# Strands, helices and loops: designing a minibinder for an IclR regulator

A phenylalanine juts from a helix of our target, an IclR family transcriptional regulator from Burkholderiaceae, offering a broad, greasy surface beside a set of strands. A 94-residue minibinder starts with its own strands paired to those and a helix against the ring.

Target: MFIARAEAVRIVSTGVKLGGRLPAYCSATGRVLLGDLPEQQTRAHLESVPMKRLNNRTVANVDGVLKAIRRAVADGYAISDKELEIGMSAMAVPVKNGAGQIVVALSVSVFSGRVSIETLRESFLPTLRETAGRLQRSL

Starting binder: DDDISIFFKFTLEIGDEIITIEVAIRRGEKRIKFNAKILKTILKFMAKIFKLFDGDISVEDVIRRFKLYMKRYGKDEEVKEIFKPLFEDLEKEN

Every structure and outcome here comes from computer prediction, with nothing measured in an assay. Each candidate is compared with the parent, the best design so far. Mutations are always in the binder, and the partners named for them are the target's.

## The first strand, the first helix and a turn

Binder F8 rests on target V16, and F45 on L106, V108, T127, L128 and T131. How do F8L and F45L alter the interaction?

Prediction: It is essentially unaltered, so the parent stays. The pose shifts, L8 only grazes the target, and L45 keeps the ring's partners except V108. Leucine seems an adequate substitute here.

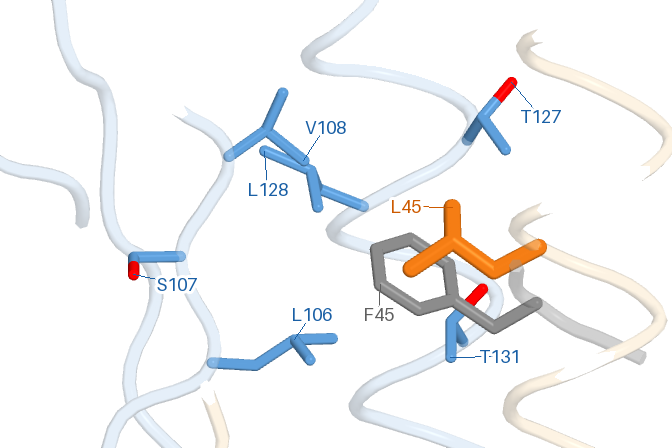
F45L beside target L106, V108, T127, L128 and T131, with the old side chain gray, the new one orange and the target blue. Throughout, dashed lines are the polar contacts of just the one model drawn; a bond that most other predictions lack is treated as absent in the text.

Binder S5 brushes G19 and G20, while L52 leans on the target's phenylalanine, F124. Would S5L with L52K raise or lower binding?

Prediction: Raise it, most likely, and both mutations carry forward. L5 makes little contact, but K52 keeps F124 and hydrogen-bonds to the S123 backbone. Lysine's greasy stem and polar tip plausibly suit this spot, though neither mutation is tested alone.

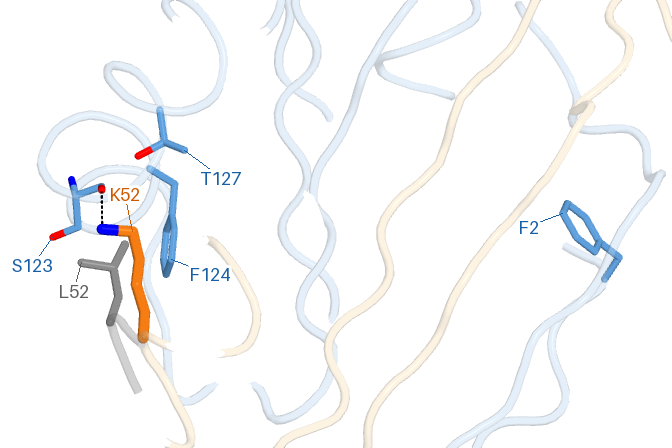
L52K near target S123, F124 and T127.

Binder D16 forms a salt bridge with R114, and F66 touches V16. Would D16V with F66L be a gain or a loss?

Prediction: Neither one. The new valine still meets R114, while L66 hardly reaches V16. That salt bridge appears dispensable.

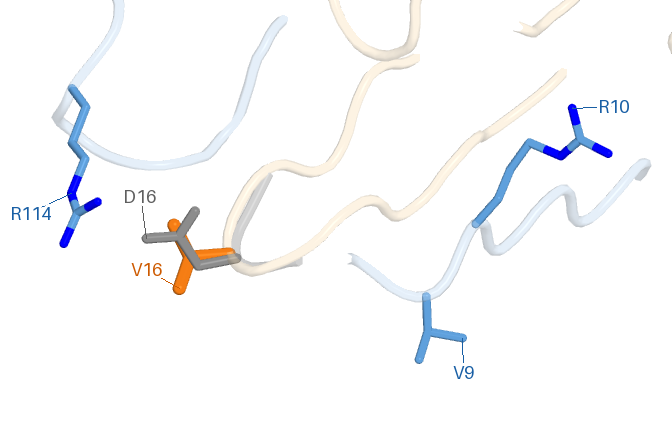
D16V near target R10 and R114.

## Along the paired strands

Binder F7 skims L18 and G19, and R26 lies against L33 and L37. What do F7H and R26I do to the interaction?

Prediction: It is diminished. H7 makes only glancing contact, I26 trades L37 for V103, and the pose shifts, parting binder D3 from target H45. Isoleucine may lack the reach of arginine's long stem.

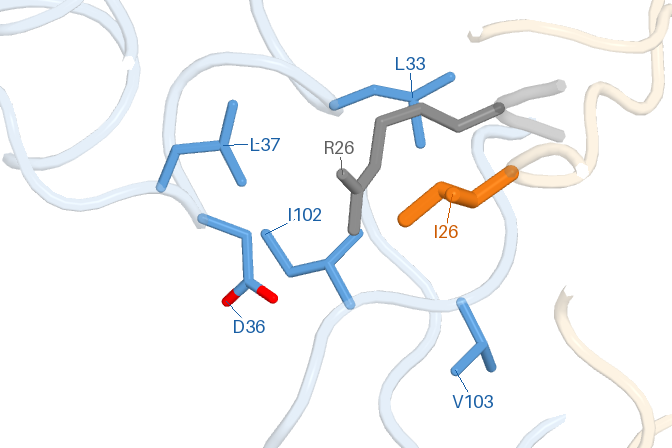
R26I among target L33, L37 and V103.

Binder A24 pairs its backbone with A105, near R26 on L33 and L37. Would A24P with R26L strengthen or weaken binding?

Prediction: Weaken it, most likely. The pose moves, P24 touches T29 and A105 without the backbone bond, and L26 leaves both leucines. Proline has no amide hydrogen to donate, which probably disrupts strand pairing.

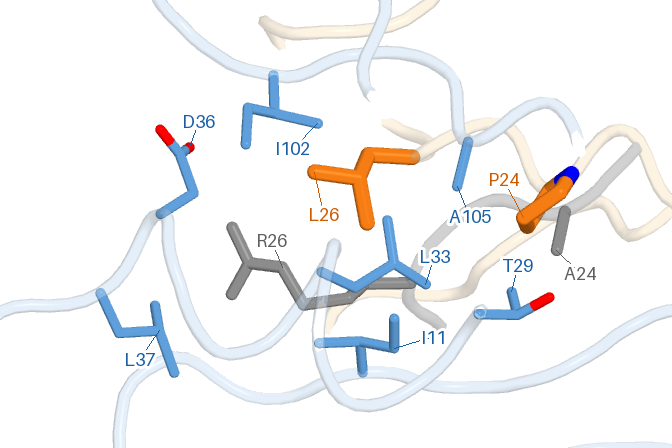
A24P and R26L near target T29, L33, L37 and A105.

Binder I19 grazes V108 through V110, and F53 sits on F124. Are I19Q and F53Y a gain or a loss?

Prediction: A loss. Both new residues make scant contact, and binder E17 loses hydrogen bonds to the backbone of F111 and S112. Glutamine may support the strand less well than isoleucine.

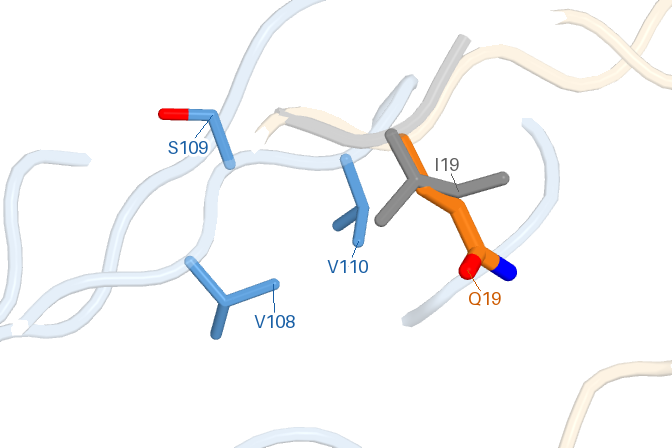
I19Q beside target V108, S109 and V110.

Binder I6 pairs with G19 and G20 and touches L22, while F45 covers L106, T127, L128 and T131. How do I6W and F45G affect the interaction?

Prediction: They leave it about the same. W6 rests on G19 without the backbone bonds, and G45 barely reaches T131. The contacts do not explain why such losses are tolerated.

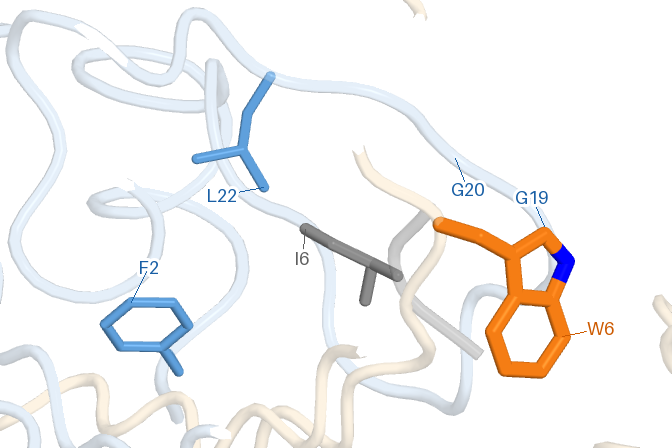
I6W near target G19, G20 and L22.

In this parent, binder F8 touches L18, and E22 pairs with S107. Would F8L with E22L raise or lower binding?

Prediction: Neither, most likely. Both contacts survive. The bond to S107 uses the backbone, which probably explains why leucine can maintain it.

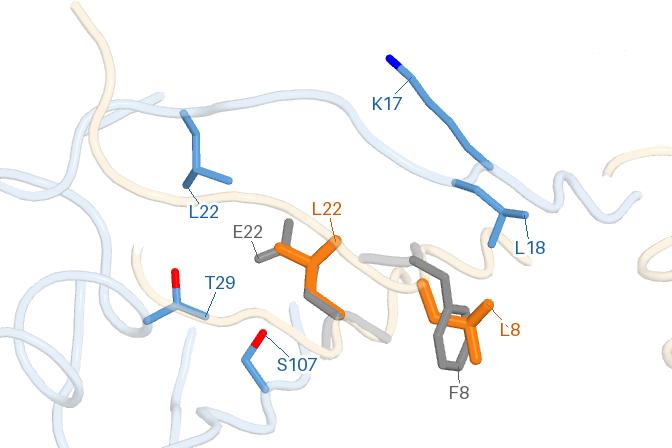
F8L and E22L near target L18 and S107.

Binder I4 nestles among L22, A24, G30 and L33, and the binder's own A24 pairs with A105. Would I4V with A24E be a gain or a loss?

Prediction: A loss. E24 keeps its backbone bond, but the pose shifts and V4 has no stable partner. Valine may underfill the pocket, or glutamate may crowd a place suited to alanine.

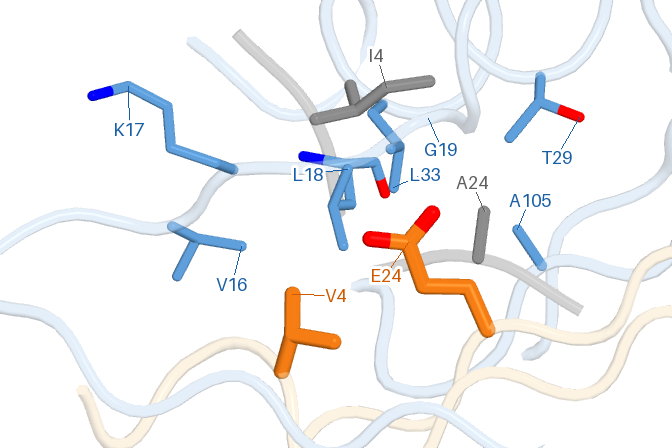
I4V and A24E, with target T29, L33 and A105 among the residues drawn.

## Helices and loops flanking the strands

Binder I25 brushes L33, V103 and V104, R27 sits near the like-charged R21, and K52 engages S123 and F124. How do I25V, R27Q and K52D change the interaction?

Prediction: It is weakened. V25 settles on V104 and Q27 hydrogen-bonds to R21, but D52 keeps only F124. Aspartate cannot donate lysine's bond to the S123 backbone, a possible cost.

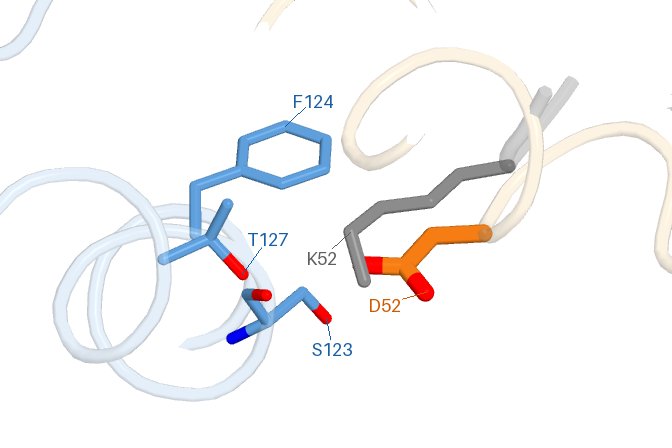
K52D near target S123, F124 and T127.

Binder F7 skims L18 and G19, V23 skims V104 through L106, and Y69 touches V16. Would F7V, V23L and Y69E raise or lower binding?

Prediction: Raise it, most likely, and all three join the parent. V7 stays peripheral, L23 fits against V104 and L106, and E69 lies along K17 and L18. Binder E17 also gains a salt bridge to R114. Fuller hydrophobic packing and an acid near lysine could both help.

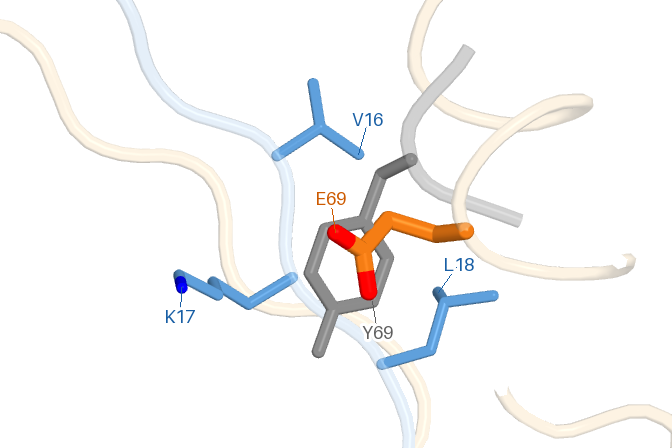
Y69E near target V16, K17 and L18, with the old binder laid onto the new pose.

Binder E17 now bridges to R114, F45 spans its patch from L106 to T131, and K52 rests on F124. Are E17H, F45L and K52L a gain or a loss?

Prediction: A loss. H17 has a hydrogen bond in place of the salt bridge, L45 gives up V108, and L52 touches S123 and F124. The pose shifts and some strand pairing breaks. Since F45L was tolerated earlier, the lost charges are likelier causes.

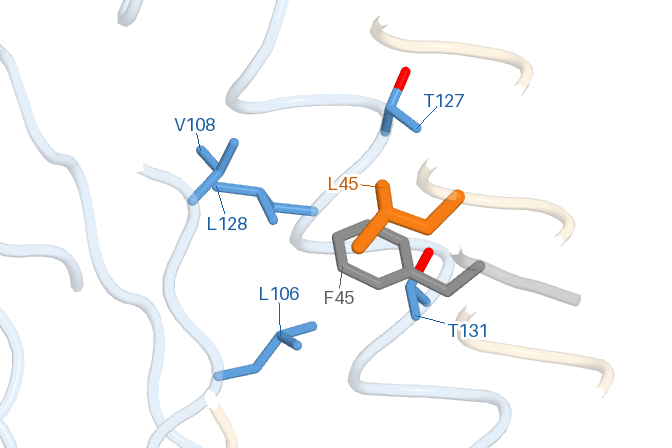
F45L among target L106, V108, T127, L128 and T131.

Binder T41 touches L135, and F53 touches V115 and F124. How do T41M and F53Y alter the interaction?

Prediction: It barely changes, and the parent stays. M41 extends to R134 and S138, while Y53 loses V115. These effects may cancel, or both may be minor.

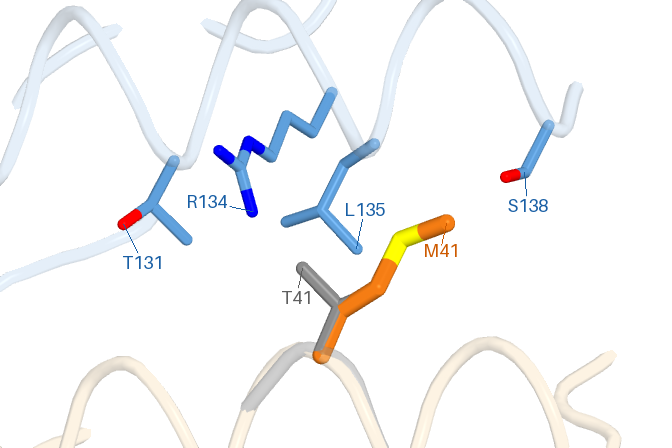
T41M beside target R134, L135 and S138.

## The second strand and its neighbors

Binder E22 pairs with S107, and E69 lies along K17 and L18. Would E22R with E69D raise or lower binding?

Prediction: Lower it, most likely. R22 adds a hydrogen bond to S109, but D69 now touches T14 instead, and binder E17 loses its salt bridge. Aspartate may be too short to replace glutamate here.

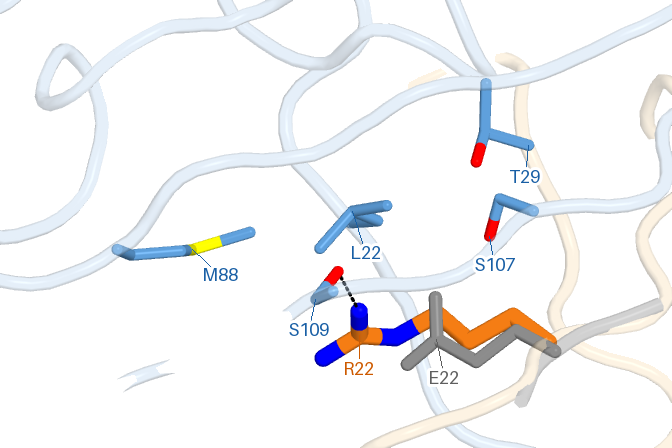
E22R near target S107 and S109.

Binder T20 pairs with S109, while G55 has no lasting contact. Would T20I with G55Y be a gain or a loss?

Prediction: A gain, and both are kept. I20 preserves the backbone bond, Y55 reaches V12, and binder K52 hydrogen-bonds to S123. The ring may cover hydrophobic surface that glycine leaves open, while isoleucine suits a strand.

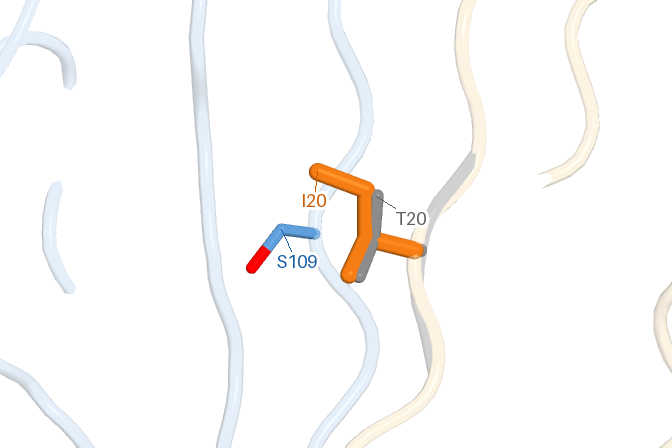
T20I beside target S109.

Binder E17 bonds to S112 and R114, and E22 pairs with S107. What do E17H and E22D do to the interaction?

Prediction: It is diminished. D22 adds a hydrogen bond to S107, but H17 hardly touches R114, and binder D3 loses backbone pairing with L22. Losing the acid at 17 is a plausible cause, as is aspartate's poor fit to strands.

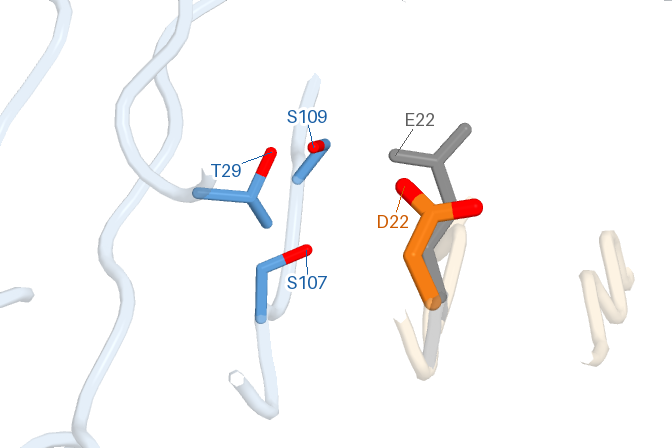
E22D near target T29, S107 and S109.

## The whole interface

The best design carries S5L, F7V, T20I, V23L, L52K, G55Y and Y69E. Its modelled interface is confident, and it is predicted to bind far better than the start.

Final binder: DDDILIVFKFTLEIGDEIIIIELAIRRGEKRIKFNAKILKTILKFMAKIFKKFDYDISVEDVIRRFKLEMKRYGKDEEVKEIFKPLFEDLEKEN

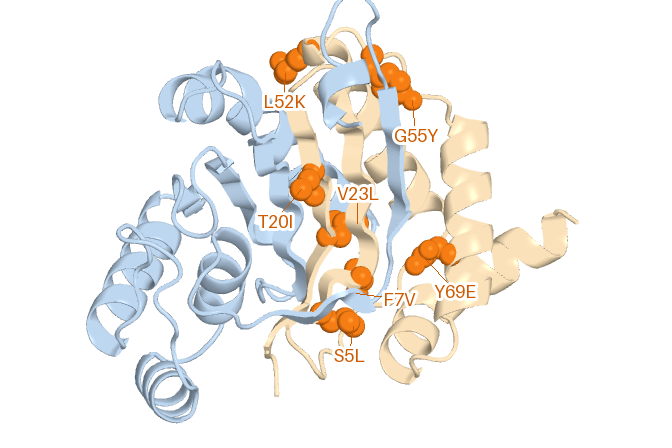
The final complex, with the target pale blue, the binder pale orange and side chains that differ from the start as orange spheres.

## What this target wants

The predictions favor backbone pairing along both binder strands, including positions 18, 20, 22 and 24 against target F111, S109, S107 and A105. Around that pairing, they favor hydrophobic side chains: binder I4 in the L22 and L33 pocket, L23 on V104 and L106, and Y55 on V12. Binder F45 covers a broad patch but tolerates smaller residues.

Long, charged side chains are favored at the edges: binder E17 at target R114, R26 across L33 and L37, K52 beside S123 and F124, and E69 along K17.

The predictions discourage proline at 24, histidine at 17, shorter replacements at 4, 26, 52 and 69, and arginine or aspartate at 22, despite their extra hydrogen bonds. Because every candidate combines mutations, each of these preferences remains an inference.